User: The target is the flagellar protein FliJ from Gammaproteobacteria: MSRLARLQAVLGRMREVERQAGERLAAGEAQRAAHAQSLADLHRYAGEYRLRGQVGAIAAGSLREHQQFVARLEQLAISQEQALLAAERTCAQLRAEWVSQRQRSEGLQRLIERQRAQGRQRQERQEQRALDDWVNGRPPVAALGEV

The starting minibinder is: MTIEELEKEFRDIIKNSKSKEEFVDKAFKLISKLIRFIDNPDNSDEDKQKALKMVKILLKMHLAAMKEIDNQ

Reply: All structures and changes in binding discussed here are computed predictions, unconfirmed by measurement.

User: The first candidate is Ile31Leu/Ile35Arg/Leu59Asn/Leu63Ile. In binder helix 2, Ile31 touches target Phe69, and Ile35 target Arg72 and Leu76. In helix 3, Leu59 meets the target's Tyr45, Tyr49, Phe69 and Leu73, and Leu63 its Glu48 and Tyr49. Do these replacements undermine the starting design?

Reply: Yes, predicted binding falls sharply, and no reliable bound arrangement emerges. Placing polar side chains against hydrophobic surface is a plausible cause, though no single replacement can be blamed.

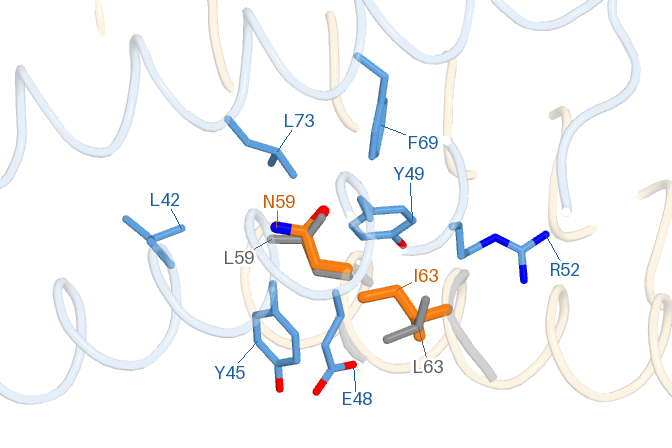
Leu59Asn/Leu63Ile overlaid on the starting pose near target Tyr45, Tyr49 and Phe69, with old side chains gray, new ones orange and target residues blue. Throughout, dashed lines are the polar contacts of just the one model drawn; the text goes by what most predictions agree on, which may be fewer bonds.

User: Binder Leu59 sits among those target aromatics, while Lys67 only grazes target Glu48 and Arg52. Does binding get worse or better with Leu59Phe/Lys67Arg?

Reply: Worse, by prediction, so the starting sequence remains the working design. Arg67 forms a salt bridge with target Glu48, while Phe59 gains target Leu42 but loses Tyr49. The ring may fit poorly, although the two effects are mixed here.

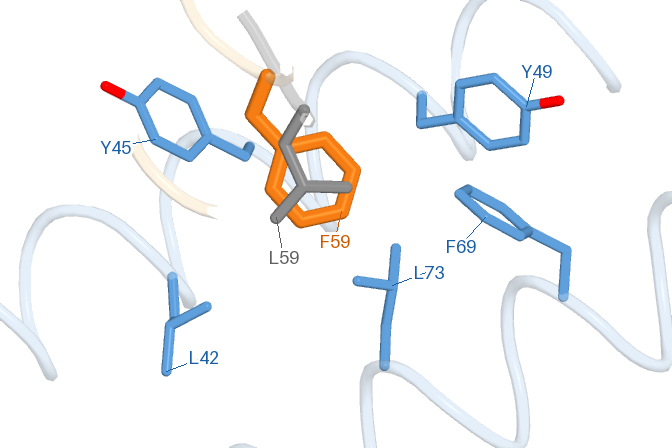
Leu59Phe with target Leu42, Tyr45, Tyr49, Phe69 and Leu73.

User: Lys56, in binder helix 3, lies against target Ser38 and hydrogen-bonds to it. Is Lys56Arg enhancing, neutral or detrimental?

Reply: Enhancing, in the prediction, and it joins the working design. Arg56 keeps the Ser38 contacts and adds a salt bridge to target Asp41, though binder Ile35 loses target Leu76. Arginine's longer reach and broad charged tip may help it engage both neighbours.

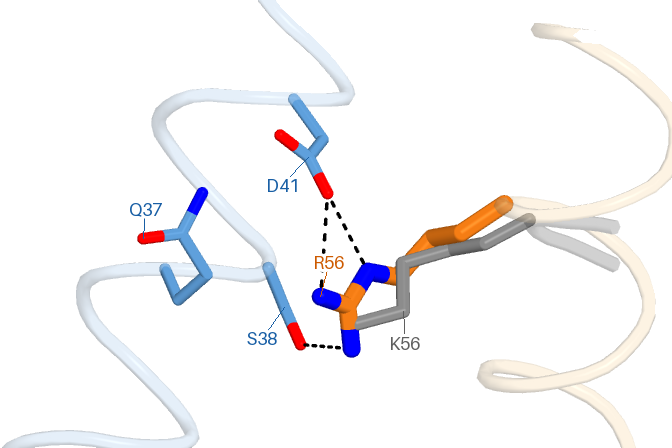
Lys56Arg beside target Gln37, Ser38 and Asp41.

User: Binder Leu59 still contacts target Tyr45, Tyr49, Phe69 and Leu73. Does Leu59Phe alone weaken binding?

Reply: Yes, predicted binding is much weaker, so leucine stays. Phenylalanine again trades target Tyr49 for Leu42, and this time the loss belongs to it alone. An aromatic neighbourhood does not necessarily want another ring, and this one probably suits leucine's smaller, branched shape.

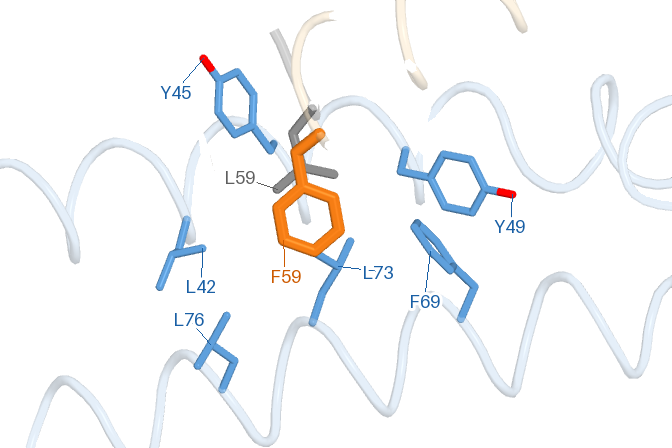
Leu59Phe among target Leu42, Tyr45, Tyr49, Phe69, Leu73 and Leu76.

User: Binder Ile31 rests on target Phe69, and binder Arg36 lies near the similarly charged target Arg72. Would Ile31Val/Arg36Asp be expected to raise or lower binding?

Reply: Raise it, most likely, and both replacements are carried forward. Val31 still touches Phe69, Asp36 forms a salt bridge with Arg72, and binder Met66 picks up target Ala59. Relief of charge repulsion is a reasonable explanation, but valine may contribute too.

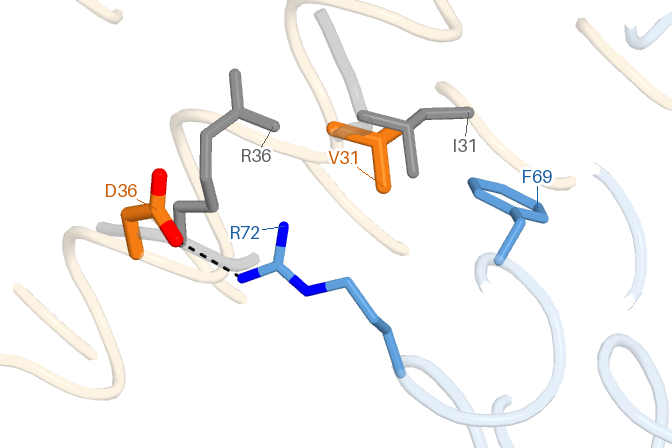
Ile31Val/Arg36Asp with target Phe69 and Arg72.

User: Gln49, in binder helix 3, just brushes target His35 and Gln80. Would Gln49Ser disrupt binding?

Reply: No, predicted binding looks undisturbed. The shorter serine makes no lasting target contact, which suggests that this peripheral position contributes little. The working design keeps glutamine.

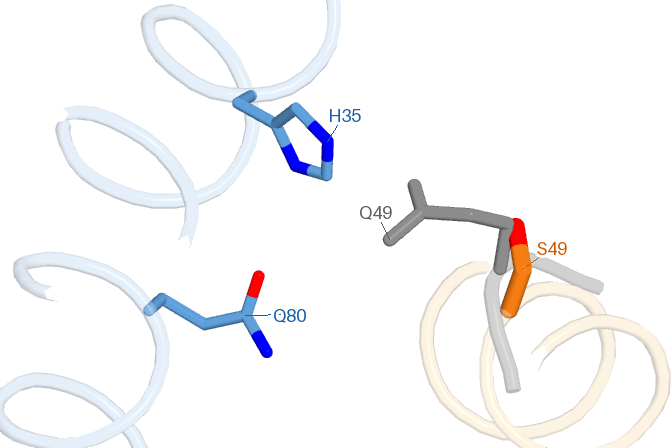
Gln49Ser near target His35 and Gln80.

User: Binder Leu63 now lies against target Tyr45, Glu48 and Tyr49. Does Leu63Phe undercut what the working design does well?

Reply: Yes, severely in the model, so it is dropped. Phe63 keeps Tyr45 and Glu48 but loses Tyr49. Other contacts go too: binder Phe28 with target Glu65, binder Lys60 with target Tyr45, and binder Lys67's salt bridge with target Glu48. The bulky ring may change how the whole binder sits.

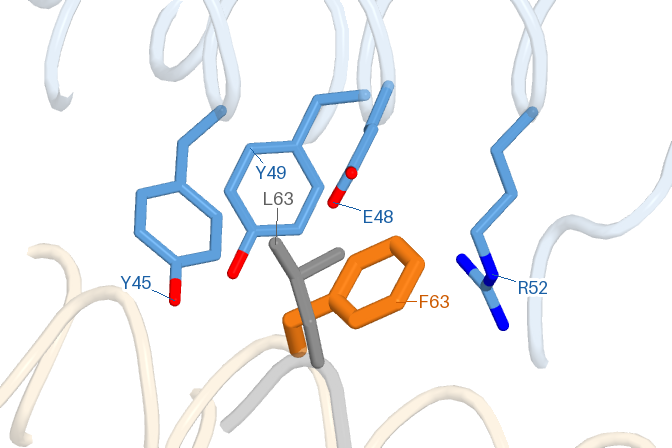
Leu63Phe against target Tyr45, Glu48, Tyr49 and Arg52.

User: Binder Asp36 has its salt bridge to target Arg72. Is binding worse or better with Asp36Glu?

Reply: Most likely neither, and aspartate stays. Glu36 hardly reaches Arg72, yet predicted binding holds. The bridge itself therefore seems dispensable, and avoiding a positive charge here may matter more.

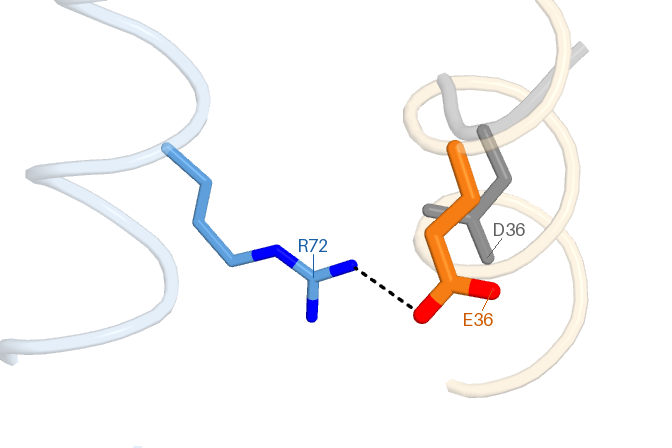
Asp36Glu beside target Arg72.

User: Binder Val31 touches target Phe69, and binder Leu63 touches target Tyr45, Glu48 and Tyr49. How would you classify Val31Tyr/Leu63Ile?

Reply: Strongly detrimental to predicted affinity, so neither is kept. Both new residues retain the old partners, while binder Lys67 gains target Arg52 and binder Met66 loses target Ala59. These contacts do not explain so large a drop. Tyrosine's bulk or isoleucine's branching near the helix backbone could be responsible.

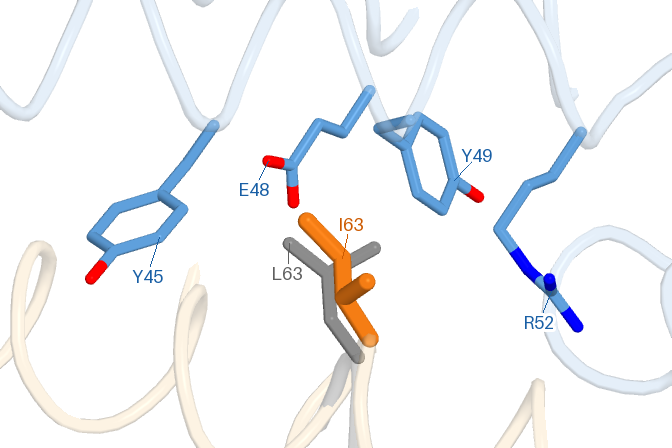
Leu63Ile with target Tyr45, Glu48, Tyr49 and Arg52.

User: Next is Asp36Ser/Leu59Ala/His62Arg/Met66Gln. Binder Asp36 pairs with target Arg72, and Leu59 occupies the aromatic patch. Binder His62 hydrogen-bonds to and rests on target Tyr49, while Met66 touches target Arg52, Ile58 and Ala59. Does this combination weaken binding?

Reply: Yes, in the prediction, and the working design is unchanged. Ser36 loses contact, and Gln66 only skims target Arg52 and Ile58. The binder's Ala59 keeps its other partners but meets target Tyr49 through a backbone hydrogen bond alone. Arg62 reaches target Phe69 and forms a salt bridge with Glu65, while binder Lys67 loses its bridge to target Glu48. Reduced hydrophobic bulk may outweigh the gains, though the causes cannot be separated.

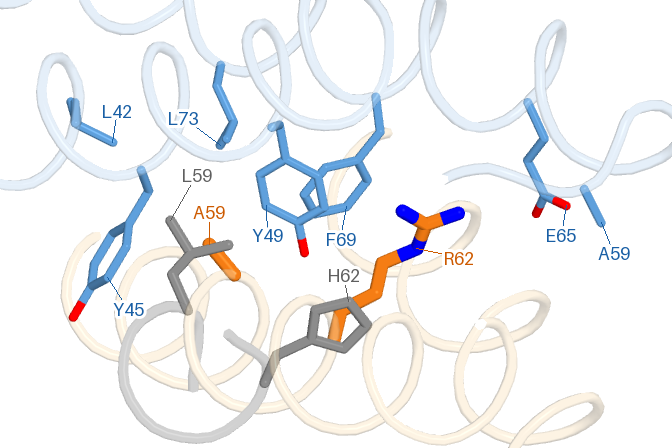
Leu59Ala/His62Arg near target Tyr45, Tyr49, Glu65 and Phe69.

User: Binder Arg56 leans on target Ser38 and Asp41, with a hydrogen bond to the first and a salt bridge to the second. Should Arg56Pro raise or lower binding?

Reply: Neither, it would likely leave binding unchanged, and arginine stays. Proline gives up both polar bonds but nestles against target Ser38, Asp41 and Tyr45. Close packing may compensate, although proline usually strains a helix.

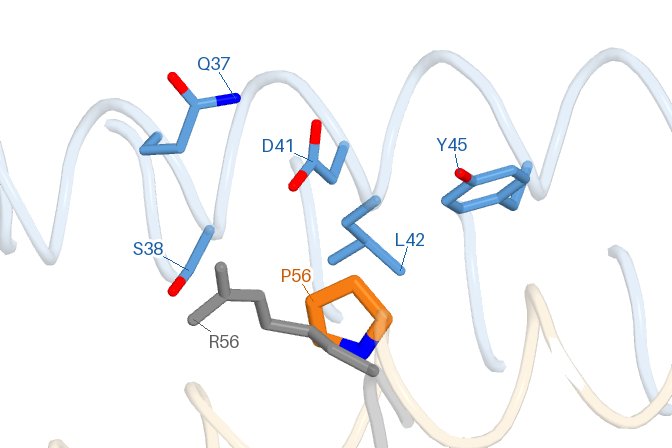
Arg56Pro beside target Ser38, Asp41 and Tyr45.

User: Starting again from binder Arg56 on target Ser38 and Asp41, would Arg56Lys disrupt binding?

Reply: Yes, predicted binding declines, so it is not adopted. Lysine keeps the hydrogen bond and even makes the salt bridge here, but does not pack against Asp41. Binder Phe28 and Met66 also lose target Glu65 and Ala59, respectively. Since arginine and proline both lie snugly on Asp41, fit may count for more than charge.

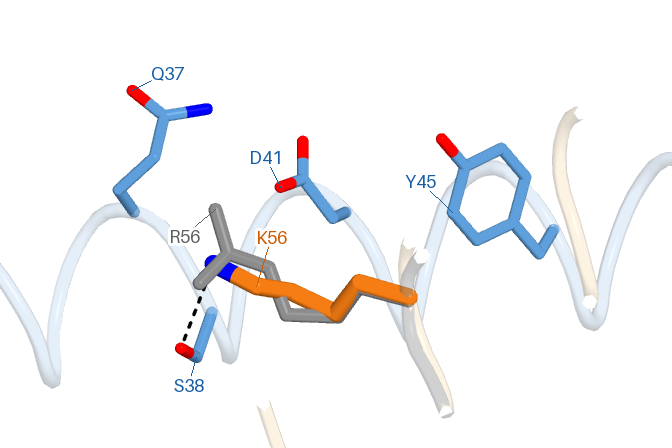
Arg56Lys near target Ser38, Asp41 and Tyr45.

User: In binder helix 2, Phe28 touches target Glu65 and Phe69, while Ser32 and Asp39 scarcely reach target Arg72. Binder His62 still bonds to target Tyr49. Does Phe28Lys/Ser32Leu/Asp39Leu/His62Arg undermine the working design?

Reply: No, it builds on it, with better predicted binding, and becomes the working design. Lys28 forms a salt bridge with target Glu65 while staying on Phe69. Leu32 covers target Phe69 and Arg72, and Leu39 meets target Gln75. Arg62 only grazes target Tyr49 and Phe69, but the backbone at binder Leu59 and Leu63 gains hydrogen bonds to Tyr49. Broader nonpolar contact along helix 2 plausibly helps, though the credit goes to the set.

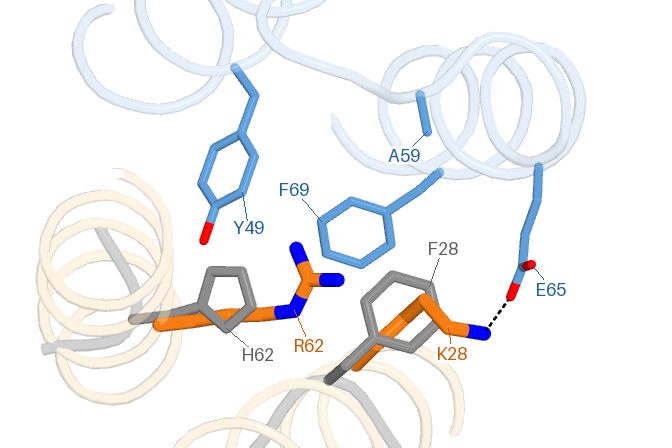
Phe28Lys/His62Arg with target Tyr49, Ala59, Glu65 and Phe69.

User: Binder Leu52 touches target Ser38 and Gln80, Leu58 has no stable partner, Arg62 skims target Tyr49 and Phe69, and Lys67 pairs with target Glu48. Does binding get worse or better with Leu52Phe/Leu58Glu/Arg62Lys/Lys67Glu?

Reply: Worse, most likely, so the set is left out. Phe52 adds the target's His35, Leu39, Leu42 and Leu76, Lys62 settles on target Tyr49, and Glu58 finds no partner. Glu67, however, puts a negative charge beside target Glu48. That repulsion may outweigh the extra contacts, but the other replacements could also be costly.

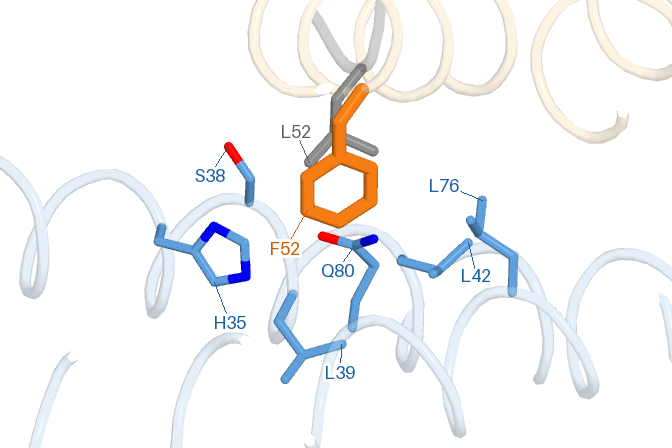
Leu52Phe among target His35, Ser38, Leu39, Leu42, Leu76 and Gln80.

User: Binder Lys28 pairs with target Glu65 and touches Phe69, and binder Gln49 now hydrogen-bonds to target His35. Is Lys28Ala/Gln49Glu enhancing, neutral or detrimental?

Reply: Neutral, as computed, and the working design stands. Ala28 retains only Phe69, and Glu49 just brushes target Gln31. Both polar bonds seem expendable, though new packing elsewhere, such as binder Ile35 on target Leu73, may offset their loss.

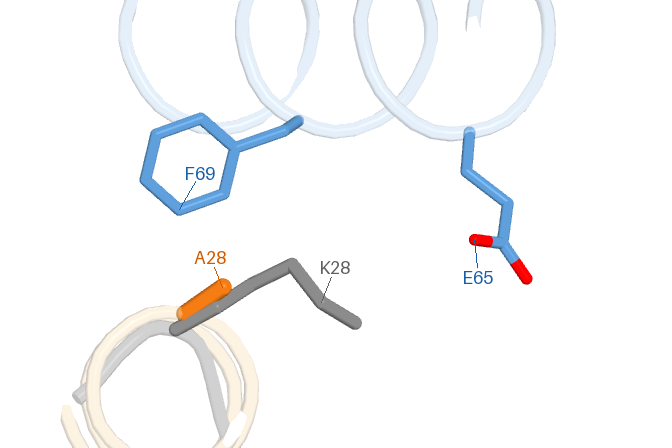
Lys28Ala beside target Glu65 and Phe69.

User: Binder Glu7, Val24 and Ala64, one in each helix, make no persistent target contact, while Met66 rests on target Arg52. Does Glu7Asn/Val24Ser/Ala64Glu/Met66Leu weaken binding?

Reply: No, predicted binding looks about the same, and the set is not carried forward. The first three positions still have no steady partner, and Leu66 keeps Arg52, probably because leucine offers a nonpolar surface much like methionine's.

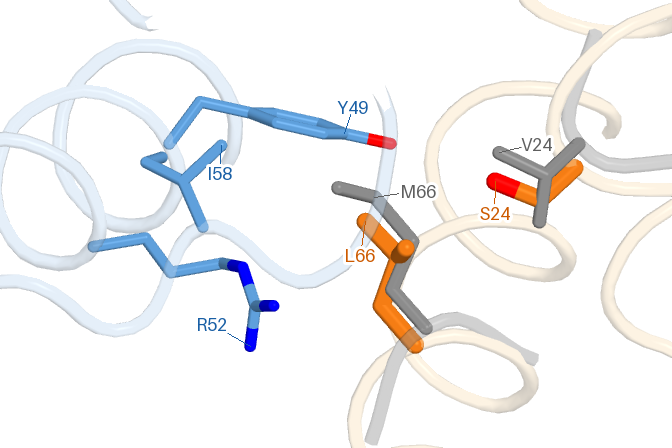
Met66Leu/Val24Ser with target Tyr49, Arg52 and Ile58.

User: Which design is best overall?

Reply: The one carrying Phe28Lys/Ile31Val/Ser32Leu/Arg36Asp/Asp39Leu/Lys56Arg/His62Arg. It is predicted to bind far better than the start, with a confidently modelled interface.

Its sequence is: MTIEELEKEFRDIIKNSKSKEEFVDKAKKLVLKLIDFILNPDNSDEDKQKALKMVRILLKMRLAAMKEIDNQ

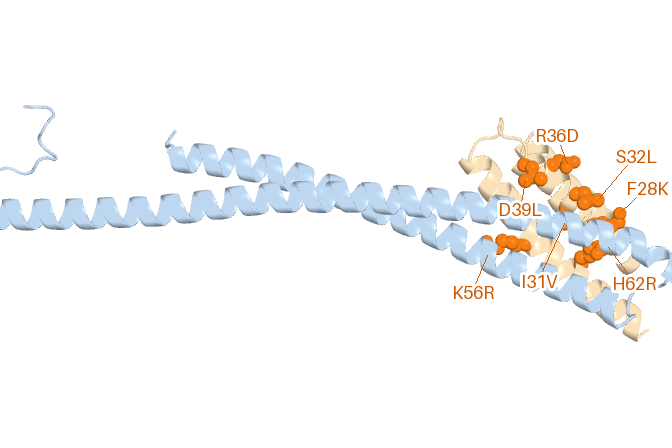
The whole final complex, with the target pale blue, the binder pale orange and side chains that differ from the start as orange spheres.

User: What does this target want from a binder?

Reply: The predictions favor a close-fitting aliphatic face across helices 2 and 3. Leucines at binder positions 59 and 63 carry the centre, around the target's Tyr45 and Tyr49. Binder Val31, Leu32, Ile35 and Ile38 extend that face over target Phe69, Arg72 and Leu76, with binder Leu39, Leu52 and a methionine or leucine at 66 along the edges.

Around it, they favor an acidic residue at binder position 36 near target Arg72, and arginine over lysine at 56, where packing on target Asp41 seems to matter. The best design also pairs binder Lys67 with target Glu48 and binder Asp70 with target Arg52, while positions 28 and 49 appear tolerant.

The clearest thing to avoid is phenylalanine at 59 or 63. On evidence from combined replacements only, the predictions also discourage polar residues in the hydrophobic face, shrinking Leu59, pairing Tyr31 with Ile63, and placing like charges beside target Arg72 or Glu48.